Swapping side chains on a nanobody against a carrier domain

The target is a carrier domain-containing protein from Burkholderiales: MSQERFKKVCEAFQSAFGTDPGAIRENSEPGDIPGWDSLGHVRLVAELEQVFGTSFEVDEVMEMEDISAILRLLAAKGY

The starting binder is a nanobody, numbered sequentially along its chain: QVQLQESGGGLVQAGGSLRLSCAASGNTSSINIVGWYRQAPGKERELVAGINRIGITGYADSVKGRFTISRDNAKNTVYLQMNSLKPEDTAVYYCAVSTQPSTPARIEYDYWGQGTQVTVSS

Folding the sequences together gives this model.
């Protein structure tokens, strides 16, 4: 697991929700992190796109079921 | 086996709204993901919205903020609320489901409805 990848994901959560990086775990899901609901997910995806300089397809967005899924998706895309 | 039936298409003026429905029957407990595709004449079919088993939704940039996908599990029905419709939204809309486990590659949609025509006049 890349420490840089995880750090950048935490930056996206902080930008989207103000989340403390220490509160983020690999198994954290929508509902575990304040603000990460249906609407918040749209905002989180936008922040991830900004931080990693990429865009996500509909299918990829639906695969973001927890932090580890986000990390795996980013790794598969070469980030 | 899963059967899908779309309804709610029709003719609407630009700026108007439509709600599409996709009623599922058969082995509905096997459904992992539901997606709405559309295909305009002369264009490739595109996935515009989807919802997974735990309620996470995704939208294509072209419809984001205008379309909303939702699910009623008691009725085995998925809805696509389409607001602020534009002529470029004119297409046949297909409901599609995947019964396959999620993979990091891509979702394979294995059951499809027959489609419902949406026509947006300017």
């Amino acid at each position: 697991m890349s420490q840089e990848r995880f750090k950048k994901v935490c930056e996206a959560f902080q930008s989207a929700f103000g989340t403390d990086p220490g509160a983020i775990r690999e198994n954290s899901e929508p509902g575990d992190i304040p603000g990460w609901d249906s609407l918040g997910h749209v905002r989180l995806v936008a922040e991830l796109e900004q931080v990693f300089g990429t865009s996500f397809e509909v299918d990829e967005v639906m695969e973001m079921e927890d932090i580890s899924a986000i990390l795996r998706l980013l790794a598969a895309k070469g980030y | 086996q899963v059967q899908l039936q779309e309804s709610g298409g029709g003719l609407v003026q630009a700026g108007g709204s439509l709600r599409l429905s996709c009623a599922a029957s058969g082995n509905t407990s096997s459904i992992n993901i539901v997606g709405w595709y559309r295909q305009a004449p002369g264009k490739e079919r595109e996935l515009v919205a989807g919802i997974n088993r735990i309620g996470i939704t995704g939208y294509a940039d072209s419809v984001k903020g205008r379309f909303t996908i939702s699910r009623d599990n008691a009725k085995n029905t998925v809805y696509l609320q389409m607001n602020s419709l534009k002529p470029e939204d004119t297409a046949v809309y297909y409901c599609a489901v995947s019964t396959q486990p999620s993979t990091p590659a891509r979702i394979e949609y294995d059951y499809w409805g027959q489609g419902t025509q949406v026509t947006v006049s300017s």

All structures and outcomes here are model-based predictions, untested by experiment.

Trial 1. Were the binder to carry Arg106 to His in CDR3, how would it fare against the parent, the best design so far?

Result: Likely on par. Arg106 has no steady partner and histidine only grazes the target's Glu63, so little changes. The starting binder remains the parent.

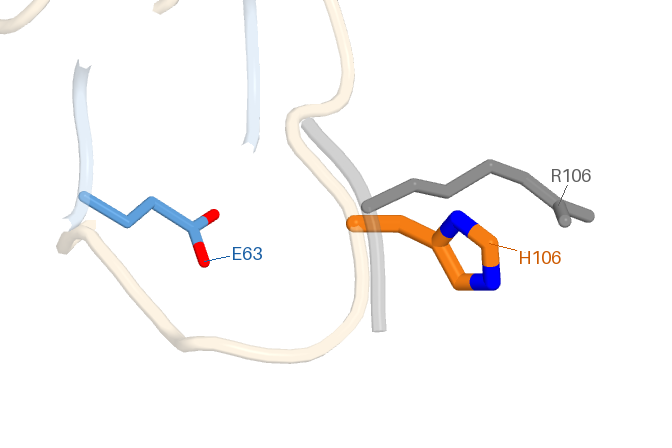
Arg106 to His near the target's Glu63, with the old side chain gray, the new one orange and target residues blue. Only one of the repeated predictions is pictured each time, with dashes for its possible hydrogen bonds; the text follows the consensus of the predictions, so the two can differ.

Trial 2. With Tyr59 to Ile in CDR2 and Tyr109 to Arg in CDR3, does the binder hold on any differently?

Result: Not in the prediction, so neither is kept. Either residue at binder position 59 only brushes the target's Val58. Arg109 replaces tyrosine's hydrogen bond to the target's Asp59 with a salt bridge. The binder's Arg53 gains a salt bridge to the target's Glu65, while its Ile107 leaves Asp59; these changes may cancel.

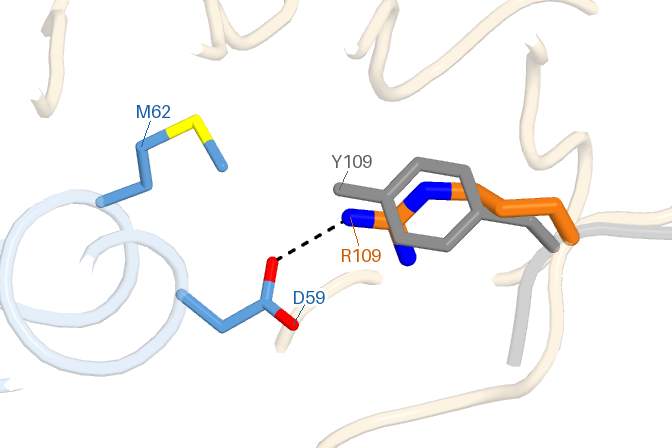
Tyr109 to Arg beside the target's Asp59 and Met62.

Trial 3. Is complex formation favoured or disfavoured by Arg106 to Leu?

Result: Neither, by prediction, and the parent stays. Neither side chain steadily touches the target, which may explain why the charge is dispensable here.

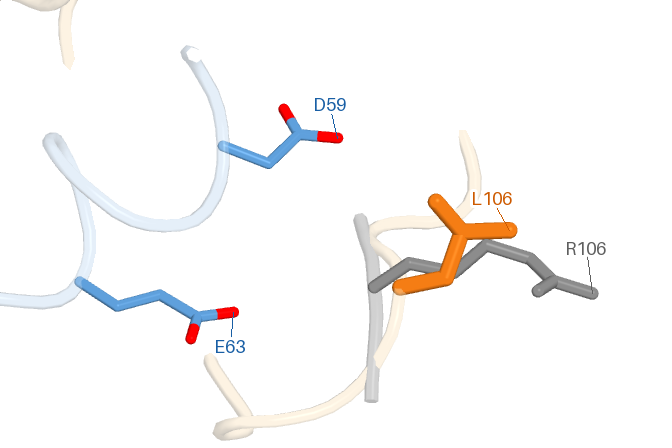
Arg106 to Leu with the target's Asp59 and Glu63.

Trial 4. Could Tyr109 to Trp cost the binder some of its grip?

Result: Yes, the predicted grip loosens, and the swap is dropped. Tyrosine hydrogen-bonds to the target's Asp59, whereas the variant cannot be placed reliably. The bulkier indole may be unable to present a donor in the same spot.

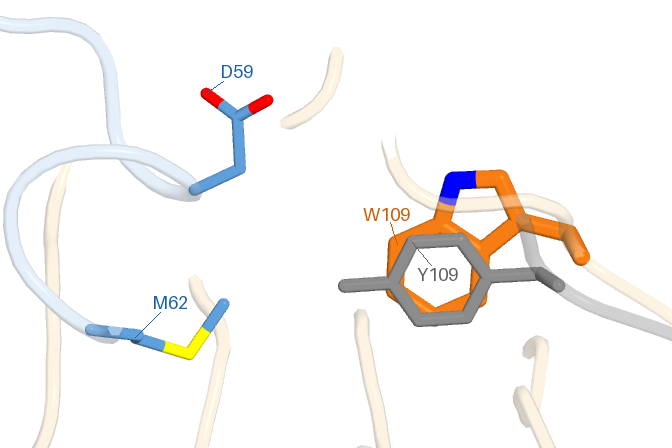
Tyr109 to Trp beside the target's Asp59 and Met62.

Trial 5. Does Thr103 to Ser in CDR3 improve predicted affinity?

Result: No, predicted affinity is steady, and the parent stays. Both small hydroxyl side chains just skim the target's Glu63, so threonine's methyl seems to add little.

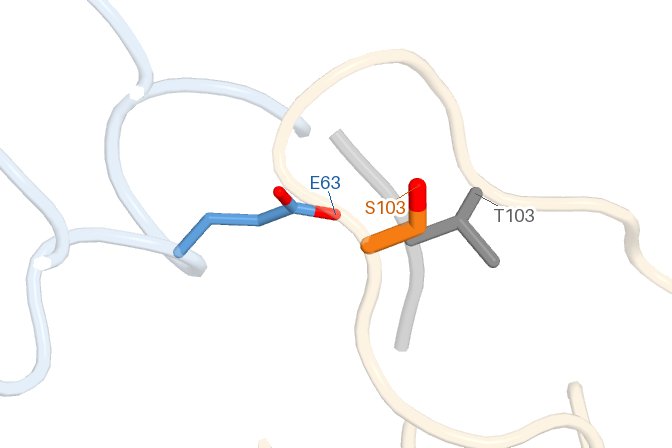
Thr103 to Ser near the target's Glu63.

Trial 6. With Asn52 to Leu in CDR2 and Tyr109 to Arg, does the binder become less sticky?

Result: Yes, it is predicted to be less sticky, and both are dropped. The variant's docking is uncertain. In the parent, Asn52 hydrogen-bonds to the target's Met62 backbone and Glu65, which leucine's side chain cannot do. Arg109 was tolerated in trial 2, making leucine the likelier cause, though it is not isolated.

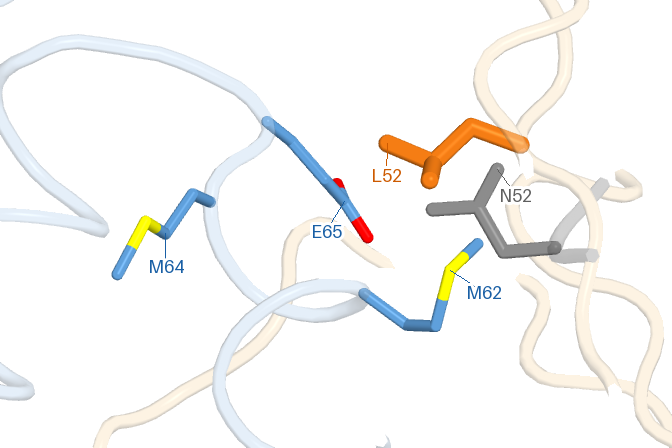
Asn52 to Leu with the target's Met62, Met64 and Glu65.

Trial 7. How would a binder carrying Ile33 to Phe in CDR1 and Gly55 to Asp in CDR2 fare?

Result: Likely better, and it becomes the parent. Phe33 rests on the target's Met62 as isoleucine did, and aromatic rings generally suit methionine. Asp55 grazes the target's Ser38, where glycine had no steady contact, and the binder's Ile107 gains the target's Glu63. Neither swap can be credited alone.

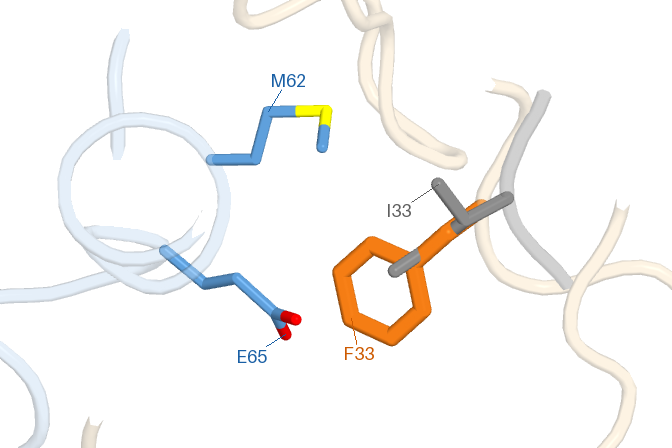
Ile33 to Phe beside the target's Met62 and Glu65.

Trial 8. If we swap Tyr109 to Lys, does the binder hold on any differently?

Result: Yes, its predicted hold is far weaker, so Tyr109 stays. No dependable bound arrangement emerges to replace tyrosine's hydrogen bond with the target's Asp59. Since arginine was tolerated in trial 2, positive charge alone seems an unlikely explanation; lysine may lack the reach or flat shape of tyrosine and arginine.

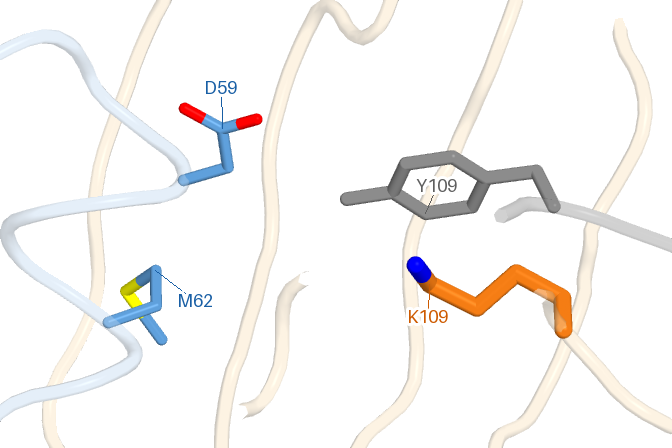
Tyr109 to Lys beside the target's Asp59 and Met62.

Trial 9. Is complex formation favoured or disfavoured by Ile51 to Trp in CDR2?

Result: Disfavoured in the model, and dropped. Both residues scarcely reach the target's Met62, and the binder's framework Leu47 even gains contact with the target's Asp59. The contacts do not explain the loss.

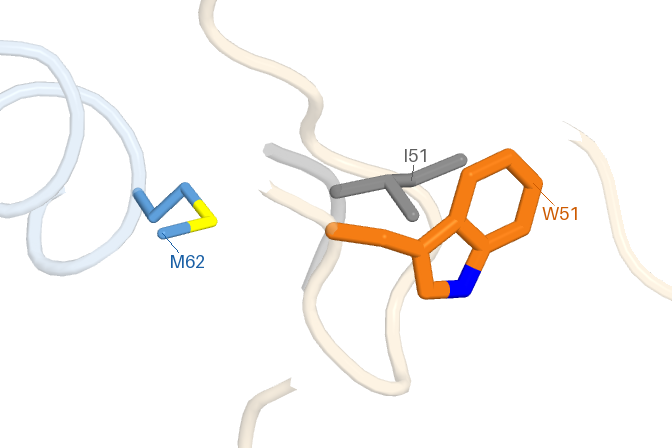
Ile51 to Trp near the target's Met62.

Trial 10. Could Val34 to Thr in CDR1, with Ile107 to Tyr in CDR3, cost the binder some grip?

Result: Yes, the predicted grip loosens, and neither is kept. Val34 only brushes the target's Met62, while Ile107 nestles against its Asp59, Met62 and Glu63. The variant has no trustworthy placement. Tyrosine may crowd that spot, but the swaps cannot be separated.

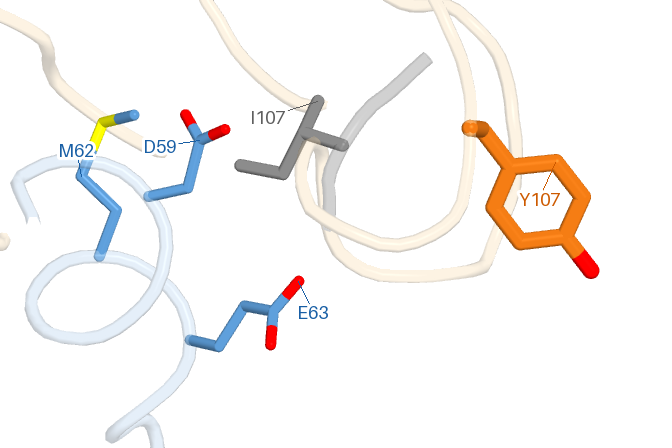
Ile107 to Tyr, laid onto the parent's pose, with the target's Asp59, Met62 and Glu63.

Trial 11. Does the binder's Tyr59 to Phe improve predicted affinity?

Result: No, predicted affinity is steady, and the parent stays. Either ring just skims the target's Val58, suggesting the hydroxyl contributes little.

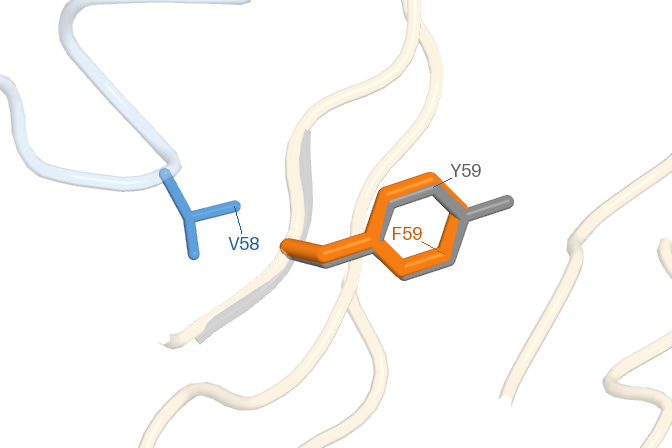
Tyr59 to Phe near the target's Val58.

Trial 12. With Ile56 to Phe in CDR2, does the binder become less sticky?

Result: No, it is predicted to be stickier, and becomes the parent. Isoleucine lies against the target's Pro30, His41, Met62 and Glu65. Phenylalanine keeps the first two and trades the others for Trp36, Asp37 and Ser38. A broad aromatic face plausibly suits this patch rich in rings.

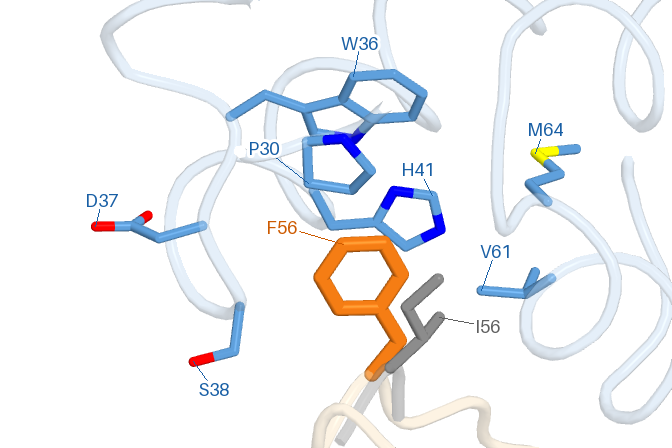
Ile56 to Phe among the target's Pro30, Trp36, Asp37, Ser38 and His41.

Trial 13. Were the binder to carry Ile54 to Leu in CDR2, how would it fare?

Result: Likely better, and Leu54 is carried forward. Isoleucine only grazes the target's Pro30 and Ser38, whereas leucine settles against Pro30 and Glu65. The two are the same size, so branching farther from the backbone probably improves the fit.

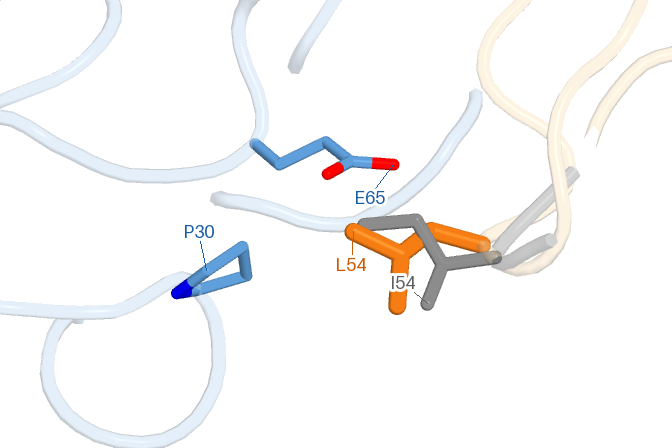
Ile54 to Leu beside the target's Pro30 and Glu65.

Trial 14. If we swap the binder's Tyr59 to Phe and Thr103 to Phe, does it hold on any differently?

Result: Yes, it is predicted to hold better, and both join the parent. Phe59, like tyrosine, merely brushes the target's Val58. Thr103 has no steady partner in this parent, but Phe103 lies against the target's Arg72, a favourable kind of neighbour for an aromatic ring. Phe59 alone was neutral in trial 11, so Phe103 probably supplies the gain.

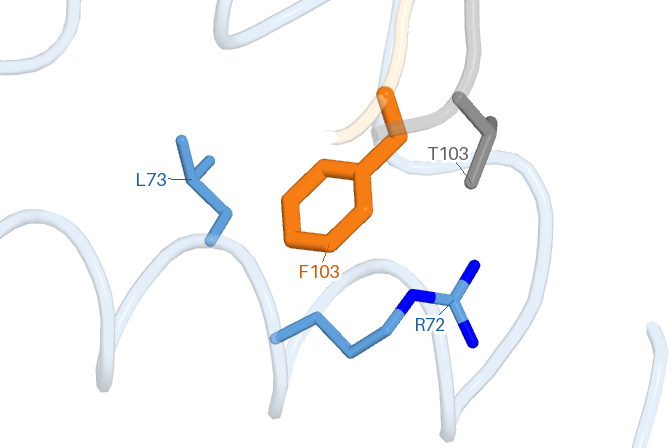
Thr103 to Phe beside the target's Arg72 and Leu73.

Trial 15. Is complex formation favoured or disfavoured by Gln100 to Arg in CDR3?

Result: Neither, by prediction, and the parent stays. Neither residue makes lasting contact, so the added charge apparently finds no partner on this acidic target.

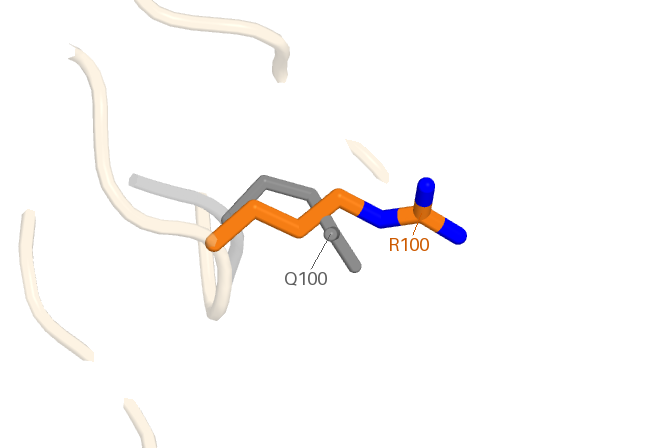
Gln100 to Arg, with no target residue close enough to be drawn.

Trial 16. Could the binder's Gly58 to Asp in CDR2 cost it some grip?

Result: Yes, the predicted grip loosens greatly, so glycine stays. It lightly touches the target's Val58, Val61 and Met62, while aspartate presses against both valines. That extra contact probably forces a charge onto a greasy surface, with little room or water around it.

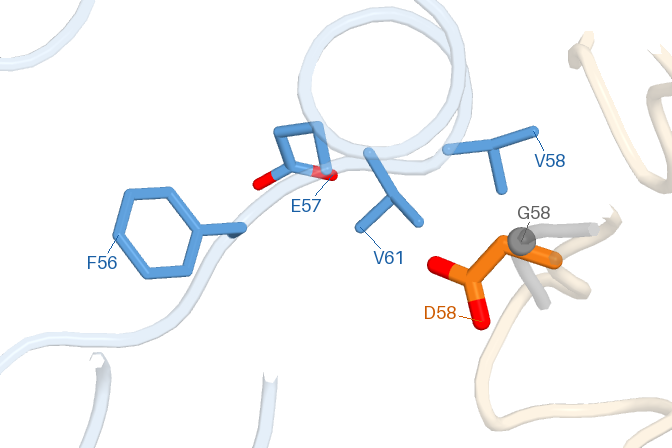
Gly58 to Asp with the target's Phe56, Glu57, Val58 and Val61.

Trial 17. Does Asn52 to Lys improve predicted affinity?

Result: No, predicted affinity drops sharply, and Asn52 stays. Asparagine hydrogen-bonds to the target's Met62 backbone, while the lysine variant cannot be docked with confidence. Together with trial 6, this suggests the position needs a short polar side chain, even with the target's acidic Glu65 nearby.

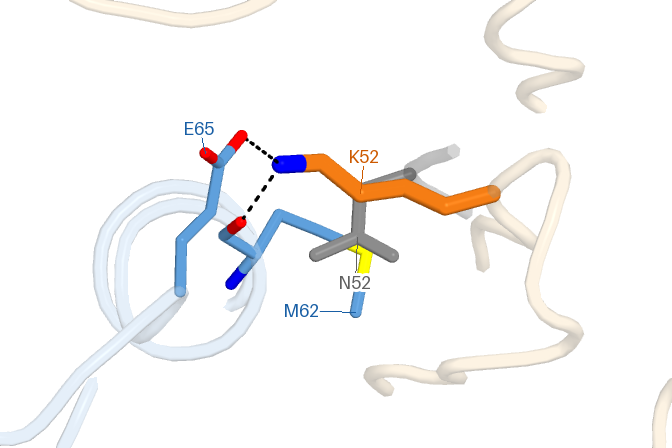
Asn52 to Lys beside the target's Met62 and Glu65.

Trial 18. With Arg53 to Tyr in CDR2, does the binder become less sticky?

Result: No, it is predicted to be stickier, and Tyr53 is kept. Arginine has no steady contact in this parent, whereas tyrosine both leans on and hydrogen-bonds to the target's Glu65, perhaps because its ring holds the donor in place. The binder's Leu47, Asn52 and Arg106 also gain packing against the target's Asp59, Met62 and Glu63, respectively.

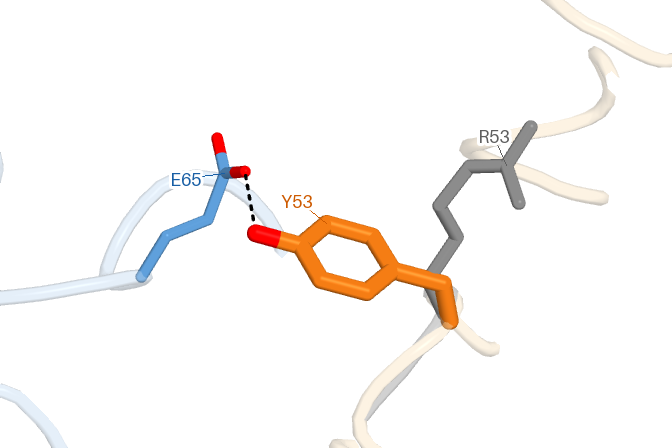
Arg53 to Tyr beside the target's Glu65.

The best design carries Phe33, Tyr53, Leu54, Asp55, Phe56, Phe59 and Phe103. It is predicted to bind far better than the start, with a confidently modelled interface: QVQLQESGGGLVQAGGSLRLSCAASGNTSSINFVGWYRQAPGKERELVAGINYLDFTGFADSVKGRFTISRDNAKNTVYLQMNSLKPEDTAVYYCAVSTQPSFPARIEYDYWGQGTQVTVSS

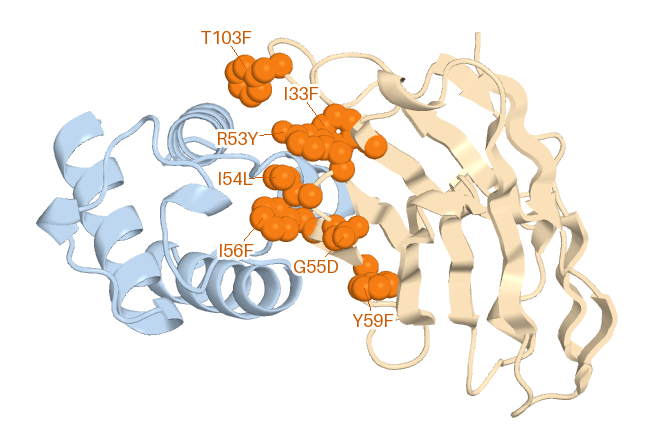
The final complex, target pale blue and binder pale orange, with side chains that differ from the start as orange spheres.

The predictions favour a binder that covers the target's helical stretch from Val58 to Glu63. The binder's Phe33 and Ile107 offer hydrophobic surfaces to Met62, its small polar Asn52 bonds to that residue's backbone, and Leu47 rests on Val58 and Asp59. The target's acids take well-placed donors: Tyr109 for Asp59, Arg106 and the Ile107 backbone for Glu63, and Tyr53 and Ser102 for Glu65. Around this core, the predictions favour leucine at binder position 54 against Glu65, an aromatic at 56 against the target's Pro30, Trp36 and His41, and probably another at 103 against its Arg72.

They argue against aspartate at binder position 58, lysine and probably leucine at 52, tryptophan at 51, tryptophan or lysine at 109, and Thr34 combined with Tyr107. Adding positive charge brings no predicted gain in these trials, despite the target's acidity; shape and donor placement appear to matter more.